# A nanobody against the sulfur carrier subunit of molybdopterin synthase

The target was the sulfur carrier subunit of molybdopterin synthase from Pezizomycotina, a small protein that delivers sulfur during molybdenum cofactor biosynthesis.

Target sequence: MSTSTTFQIHYFASASTYTGKQTERLPAPLPLPQLFDTLESMYPGIKEKVLTSCGVSLGDEYVDVEADIQVMIHPGDEVAVIPPVSSG

The binder was a nanobody of 124 residues, starting from this sequence: EVQLVESGGGLVQPGGSLRLSCAASGFTSPIDVMGWFRQAPGQEREFVALINVAVGATDYSDSAKGRFTISRDNAKNTVYLQMNSLKPEDTGVYFCAAYVLEETDEDDIEFQYWGQGTQVTVSS

Backbone model:
Amino acid sequence: MSTSTTFQIHYFASASTYTGKQTERLPAPLPLPQLFDTLESMYPGIKEKVLTSCGVSLGDEYVDVEADIQVMIHPGDEVAVIPPVSSG
Amino acid sequence: EVQLVESGGGLVQPGGSLRLSCAASGFTSPIDVMGWFRQAPGQEREFVALINVAVGATDYSDSAKGRFTISRDNAKNTVYLQMNSLKPEDTGVYFCAAYVLEETDEDDIEFQYWGQGTQVTVSS
């Protein structure tokens, strides 16, 4: 069996525009509270410009990056970064 | 030259302990994940443990949980596998592996670098 070393992250809307990607693999395991800092190191400015208003899903469930401090993103997991829909 | 060099294997009685080391050298890009695998005679290589080098987060196979601990020394580019409560079924060649995200295509999820292995024999 091949061993997974990464999780798949999917970028929607402004997150996709900022990163220039629709999806990519990132090293796993990764604690959920460290996701945004990890993305900031890869894409400077993304936390302030994009991520502050984004929802995040892990598998089929929305998660709270700030409150779910015990959650680990495991190899083979799928994560989505979902900016809010425009209200204007 | 990129190298992964394992050490610390040996012969041990059931219930004993061993500490494996894997020293990485020659890498021009940061290593993102390191791991330990093992292979018994006549069997496929199997996952034992891995560590996300940057953040220190770890994952284990079911057979390793509670008995083995992977750890790192980033200053020395070295990872360790502390193996406790060893059983005869832990016998095999233990390989260190490294994954470098910058050197992969978008679909490549497998470790790119492998050591030569160190023998662990658990026998009464």
């Amino acid at each position: 069996m091949s061993t997974s070393t990464t999780f798949q992250i999917h970028y929607f809307a402004s997150a996709s525009t900022y990163t220039g990607k629709q999806t990519e693999r990132l090293p796993a395991p990764l604690p959920l509270p460290q996701l945004f800092d990890t993305l900031e190191s890869m894409y400077p400015g993304i936390k302030e410009k994009v991520l502050t208003s984004c929802g995040v899903s892990l598998g089929d469930e929305y998660v709270d990056v700030e409150a779910d401090i015990q959650v680990m993103i495991h190899p083979g997991d799928e994560v989505a970064v979902i900016p809010p829909v425009s209200s204007g | 030259e990129v190298q992964l060099v394992e050490s610390g294997g040996g012969l041990v009685q059931p219930g004993g302990s061993l500490r494996l080391s894997c020293a990485a050298s020659g890498f021009t890009s940061p290593i993102d994940v390191m791991g330990w695998f093992r292979q018994a005679p006549g069997q496929e290589r199997e996952f034992v443990a891995l560590i996300n080098v940057a953040v220190g987060a770890t994952d284990y196979s079911d057979s390793a949980k509670g008995r083995f601990t992977i750890s790192r020394d980033n200053a020395k580019n070295t990872v360790y596998l502390q193996m406790n409560s060893l059983k005869p079924e832990d016998t095999g060649v233990y390989f260190c592996a490294a994954y470098v995200l910058e050197e992969t295509d978008e679909d490549d999820i497998e470790f790119q670098y492998w050591g030569q292995g160190t023998q662990v024999t658990v026998s009464s």

Residues are numbered sequentially along each chain, without an antibody scheme. The site included the target's N-terminal segment around Thr5, a strand bearing Arg25, and a proline-rich loop from Pro27 to Pro31. All structures, and all judgments of whether an edit helped, hurt or preserved binding, were computed rather than measured. Each round was compared with the parent, the best design up to that point.

## The proline-rich loop and the N-terminal segment

In round 1, changing the binder's Leu50 to Phe, in CDR2, was predicted to be detrimental to binding. Leucine had rested against the target's Pro29, whereas the variant could not be placed reliably on the target. An aromatic ring may have been too bulky for that space.

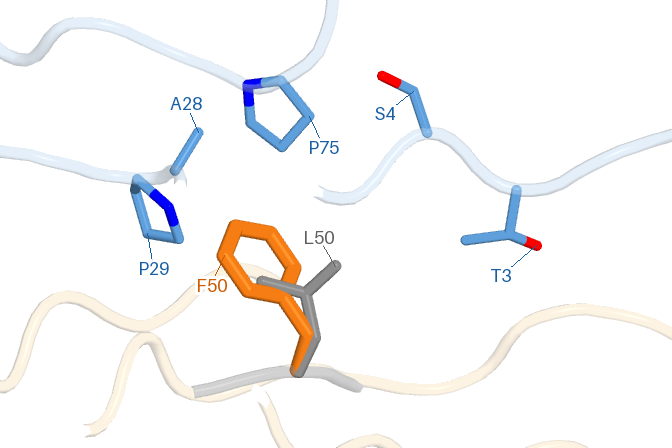
Leu50 to Phe, laid onto the parent's pose, with the old side chain gray, the new one orange, and target residues including Pro29 and Pro75 blue. These views use one predicted model apiece and draw its polar contacts as dashes; some don't hold up in repeat predictions, and the text doesn't count them.

Round 2 changed Asp32 to Thr in CDR1, and the binding outlook was likely negative. Aspartate had lain against the target's Pro27. With threonine no dependable complex emerged, leaving open whether the lost charge or the branched shape was responsible.

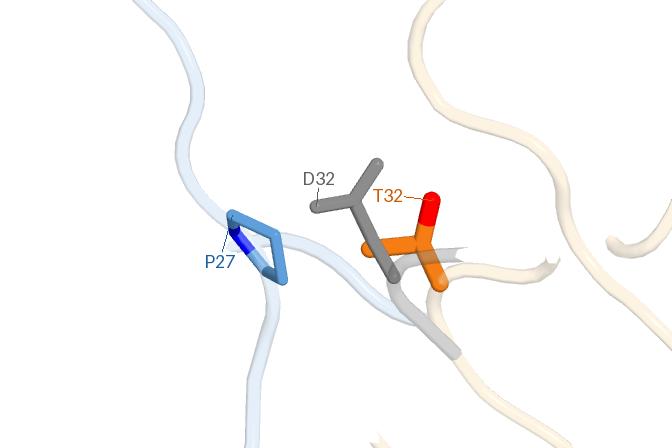
Asp32 to Thr, beside the target's Pro27.

With Glu110 to Asp in CDR3, in round 3, the modelled association seemed to hold. Glutamate had touched and hydrogen-bonded to the target's Ser2, while the shorter aspartate only grazed Met1. That bond therefore appeared to contribute little, as is common near a flexible chain end. The parent was retained.

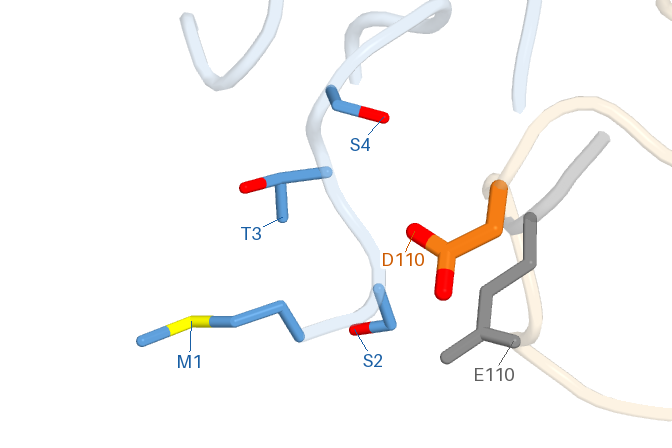
Glu110 to Asp, with the target's Met1 through Ser4.

Round 4 combined Asp32 to Trp with Glu110 to Tyr, a pair predicted to weaken binding. Large aromatics replaced the acids that had met the target's Pro27 and Ser2, and the binder's placement became uncertain. Neither edit could be blamed alone.

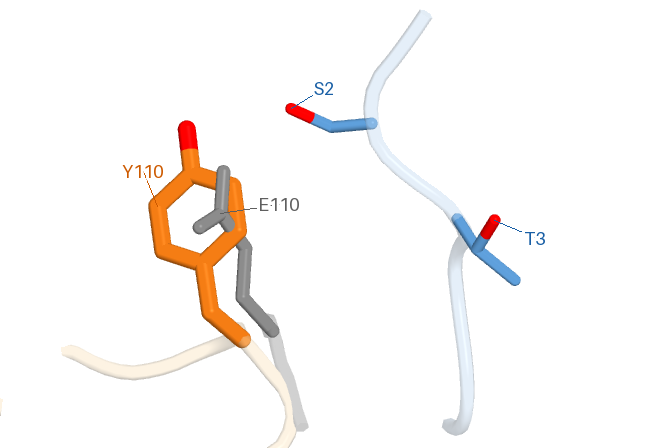
Glu110 to Tyr, laid onto the parent's pose near the target's Ser2 and Thr3.

In round 5, Thr58 to Ala in CDR2 gave a strongly positive computed binding outlook. Both residues merely brushed the target's Pro29, so direct contact did not explain the gain. Nearby, the binder's Leu50 now reached the target's Pro75 and its Asp59 settled against His74, while Glu110 lost its bond to Ser2. Removing a branched side chain may have let the neighbors seat more closely. This variant became the parent.

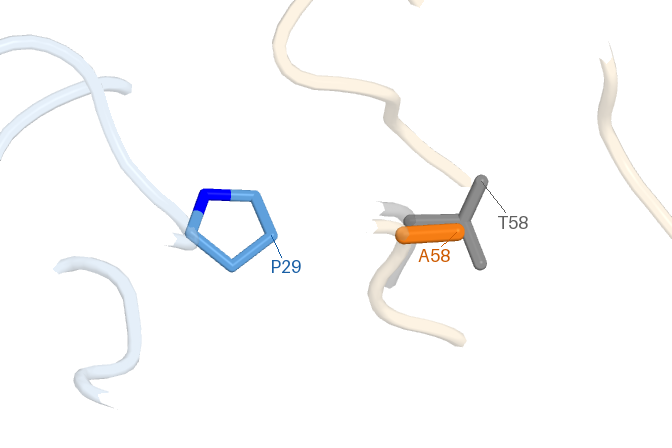
Thr58 to Ala, near the target's Pro29.

With Val55 to Ser in CDR2, in round 6, the predicted association deteriorated sharply. Valine had nestled against the target's Leu30 and Gln34, but the serine variant found no convincing orientation. A small hydroxyl group was probably a poor substitute for a nonpolar branch beside leucine.

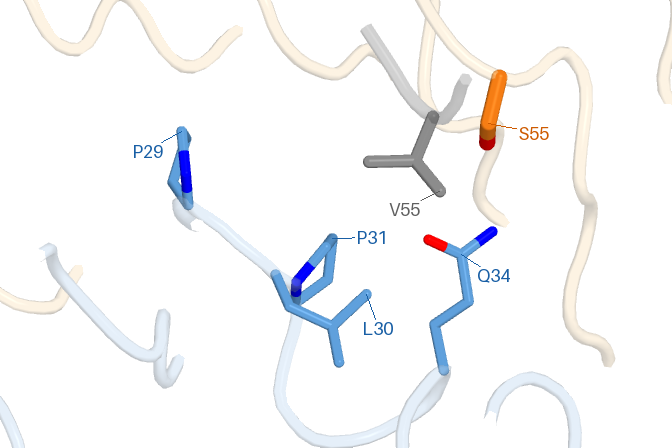
Val55 to Ser, with the target's Pro29, Leu30, Pro31 and Gln34.

## Around the target's Pro27

In round 7, Leu101 to Asp in CDR3 was predicted to impair binding. Leucine had covered the target's Pro27, whereas aspartate made no lasting contact, and the backbone of the binder's Glu106 lost its hydrogen bond to the target's Arg25. A proline ring presumably offered a carboxylate nothing in exchange for shedding water.

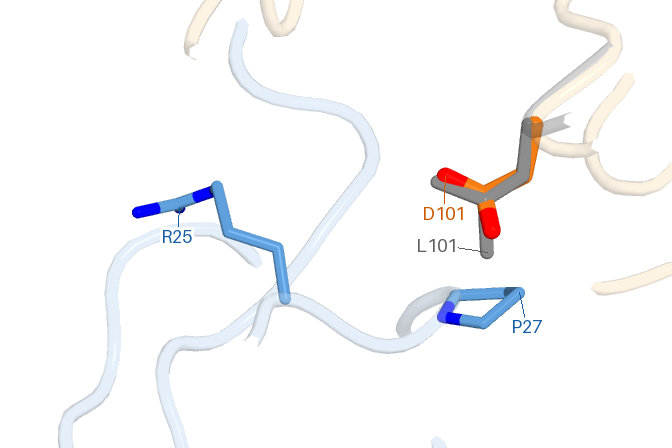
Leu101 to Asp, beside the target's Arg25 and Pro27.

Round 8 changed Asp32 to Glu, and the expected effect on binding was strongly negative. Glutamate still touched the target's Pro27, but the binder's Val33 and Leu101 came off that ring, and Ile109 left the target's Ser4. Since the charge was unchanged, the extra methylene may have pushed the surfaces apart. Together with the earlier threonine result, this suggested a close fit for aspartate itself.

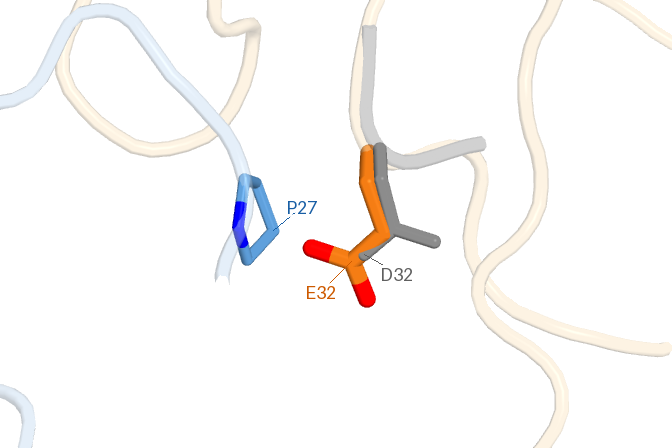
Asp32 to Glu, beside the target's Pro27.

With Val33 to Tyr in CDR1, in round 9, the modelled association seemed to worsen greatly. Valine had fitted against both Thr5 and Pro27 of the target, and the variant yielded no trustworthy arrangement. The space between them probably could not accept a phenol ring.

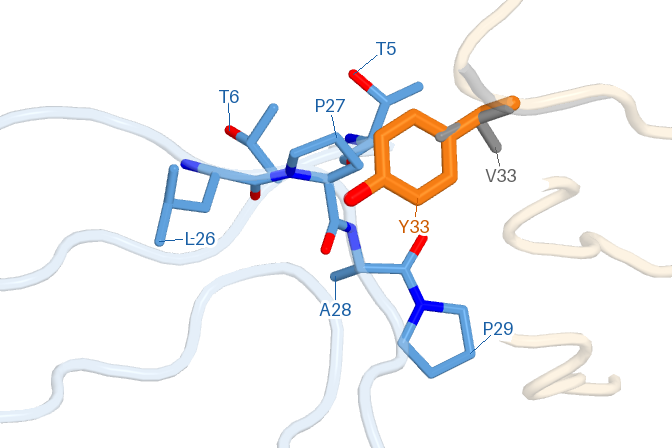
Val33 to Tyr, laid onto the parent's pose among the target's Thr5, Thr6 and Leu26 through Pro29.

## The edge at the target's His74

In round 10, Asp59 to Asn in CDR2 was predicted to be highly detrimental to binding. Aspartate had leaned on the target's His74 and hydrogen-bonded to it, but with the amide the complex was poorly defined. Because the two side chains are nearly the same size, the result pointed to the carboxylate, a stronger hydrogen-bond acceptor.

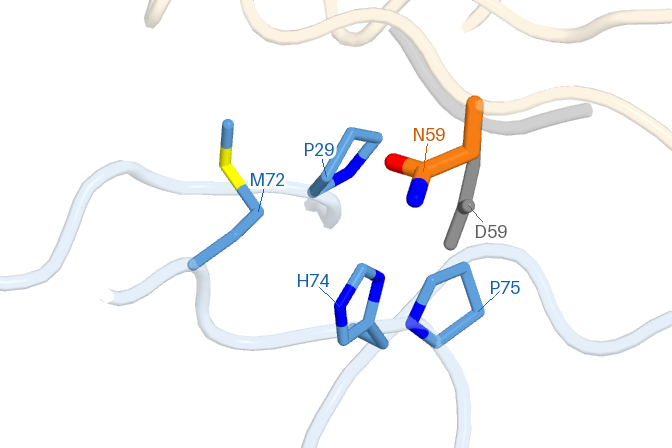
Asp59 to Asn, laid onto the parent's pose near the target's Pro29, Met72, His74 and Pro75.

Round 11 changed Asp59 to Ala, for which the computed binding outlook was also strongly negative. Alanine had no group to bond with the target's His74, and again no reliable placement emerged. Shrinking the side chain evidently served no better than neutralizing it.

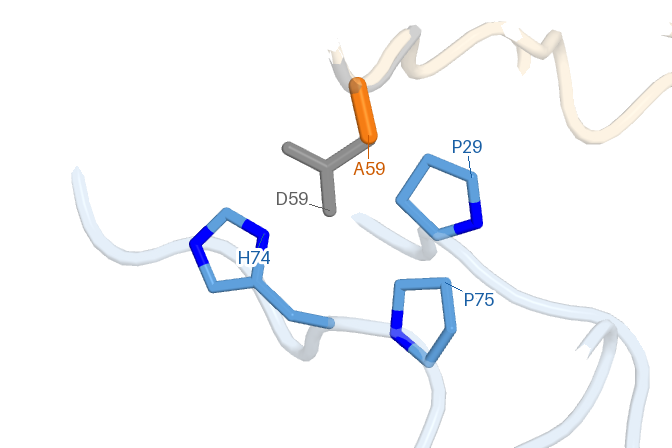
Asp59 to Ala, laid onto the parent's pose near the target's Pro29, His74 and Pro75.

## The threonine patch and the exposed backbone

With Tyr99 to Phe in CDR3, in round 12, the predicted association improved. Both rings lay against the target's Thr5 and Thr6, so the contacts gave no clear reason. Tyrosine's hydroxyl had made no bond to the target, and its removal may have spared the cost of partly burying it. The edit joined Ala58 in the parent.

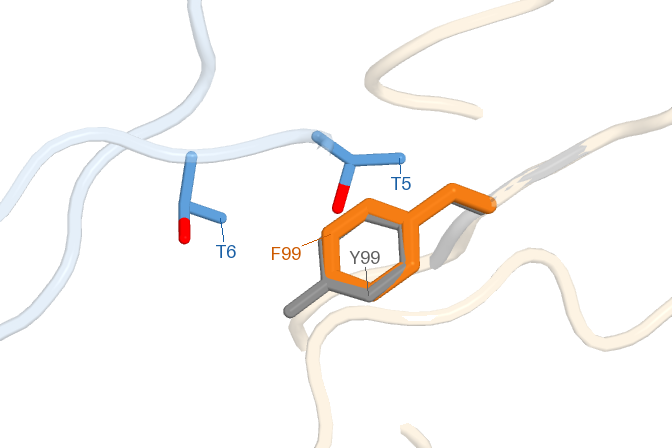
Tyr99 to Phe, beside the target's Thr5 and Thr6.

In round 13, Asn52 to Met in CDR2 was predicted to harm binding severely. Asparagine had hydrogen-bonded to the target's backbone at Pro27 and Pro29. Methionine touched Pro27, Ala28 and Pro29 but could not donate a bond to their carbonyls. The binder's Leu50 also parted from Pro29 and Pro75, and its Ile109 lost backbone pairing with Thr5. Nonpolar contact apparently could not replace bonds that held the loop in register.

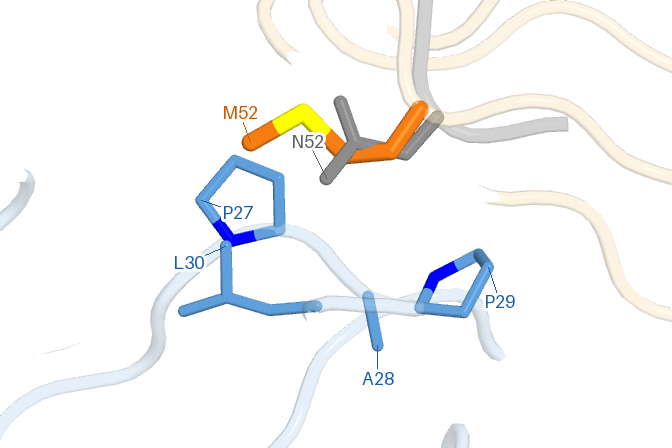
Asn52 to Met, along the target's Pro27 through Leu30.

Round 14 changed Ile109 to Ala in CDR3, and the binding outlook was likely neutral. Alanine gave up contact with the target's Arg25 but still touched Ser4 and kept the backbone hydrogen bonds to Thr5, while the binder's Arg45 reached the target's Met1. This position seemed to work mainly through its main chain. The parent kept isoleucine.

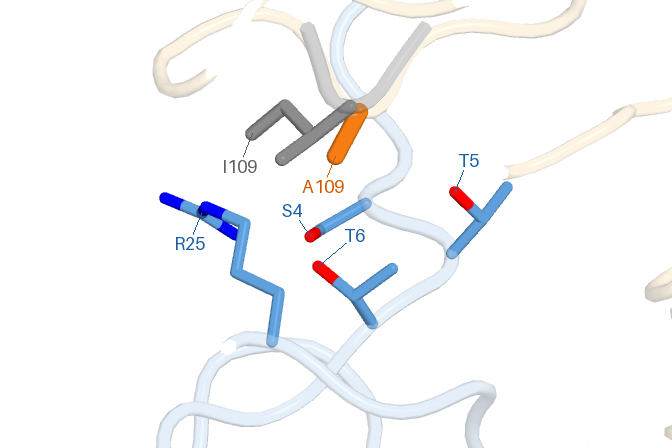
Ile109 to Ala, with the target's Ser4, Thr5, Thr6 and Arg25.

## The charged strand at the target's Glu24 and Arg25

With Glu103 to Lys and Phe111 to Gln together in CDR3, in round 15, the modelled association seemed to improve. Glu103 had lacked a stable partner. Lysine formed a salt bridge with the target's Glu24 and a hydrogen bond to the backbone of Arg25, despite the like charge of nearby Lys21. Gln111 lost the contact that phenylalanine had made with the target's Thr5.

The binder's Leu50 meanwhile shifted from Pro29 and Pro75 to Thr5, its Ala57 left Pro29, and its Leu101 gained Thr6 and Arg25. The salt bridge was a plausible contributor, but neither edit was tested alone. Both were carried forward.

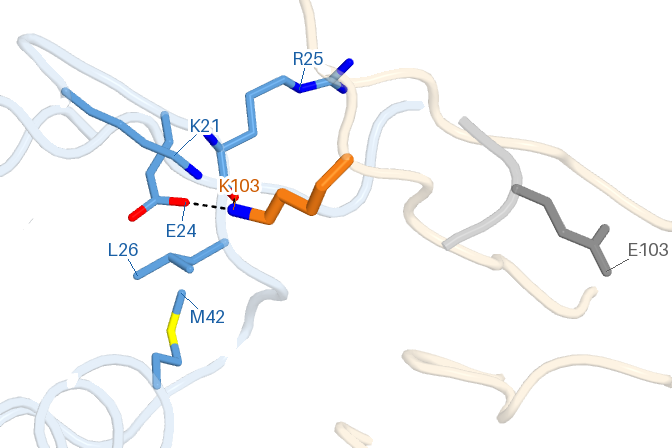
Glu103 to Lys, with the old binder laid onto the new pose near the target's Lys21, Glu24 and Arg25.

In round 16, Asp59 to Tyr with Asp108 to Trp was predicted to be very damaging to binding. Tyrosine lay on the target's Pro29, His74 and Pro75 but lacked the hydrogen bond to His74. In CDR3, Asp108 had hydrogen-bonded with the target's Arg25 despite sitting near acidic Glu24, whereas tryptophan only skimmed Glu24. The binder's Leu101 and Lys103 also lost contacts with Arg25, and Glu110 no longer rested on Ser4. The loss agreed with earlier results at position 59, although either edit could have caused it.

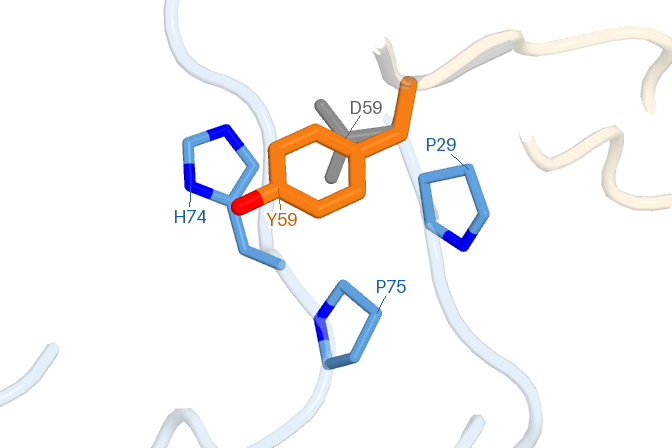
Asp59 to Tyr, with the target's Pro29, His74 and Pro75.

Round 17 changed Lys103 to Ile, and the predicted binding outlook was negative. Isoleucine scarcely reached the target's Lys21 and Glu24, forfeiting both the salt bridge and the bond to Arg25. The binder's Leu101, Glu110 and Gln112 also lost contacts with Arg25, Thr5 and Thr3, respectively. Lysine's polar interactions thus seemed to outweigh any repulsion from Lys21.

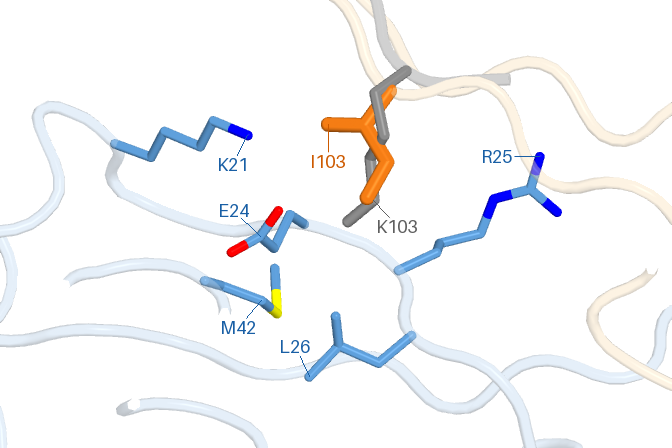
Lys103 to Ile, near the target's Lys21, Glu24 and Arg25.

## The interface as a whole

The best design was that of round 15, carrying Thr58 to Ala, Tyr99 to Phe, Glu103 to Lys and Phe111 to Gln. Its predicted binding was far better than that of the starting design, and its interface was modelled with confidence.

Final sequence: EVQLVESGGGLVQPGGSLRLSCAASGFTSPIDVMGWFRQAPGQEREFVALINVAVGAADYSDSAKGRFTISRDNAKNTVYLQMNSLKPEDTGVYFCAAFVLEKTDEDDIEQQYWGQGTQVTVSS

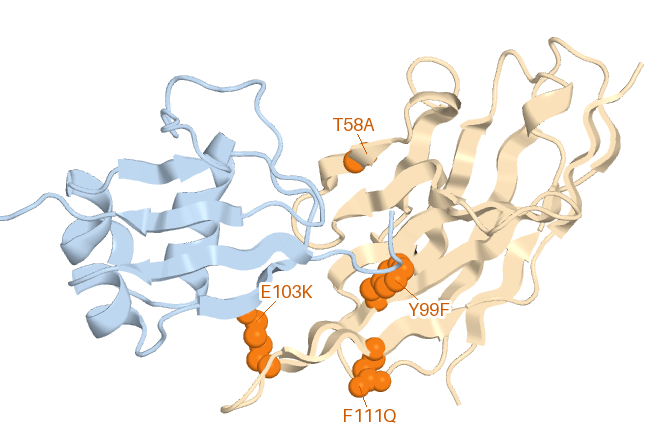
The whole final complex, with the target pale blue, the binder pale orange, and side chains that differ from the start as orange spheres.

The predictions favored a binder that met the target's prolines and their surroundings with closely fitting aliphatic side chains: Val33, Leu50, Val55 and Leu101. Among these sat short polar residues, with Asp32 against the target's Pro27, Asn52 bonded to the loop backbone, and Asp59 bonded to His74. A small alanine was preferred at binder position 58, and a ring without a hydroxyl at 99.

Along the charged strand, the models favored Lys103 opposite the target's Glu24, while Asp108 and Gln111 were supported only by paired edits. Binder positions 109 and 110 tolerated shorter side chains. The changes to avoid, as predicted, were added bulk at 32, 33 or 50, polar replacements at 55 or 101, and loss of the hydrogen-bonding groups at 52, 59 or 103. At 32 and 59, even close chemical relatives of aspartate were expected to be costly.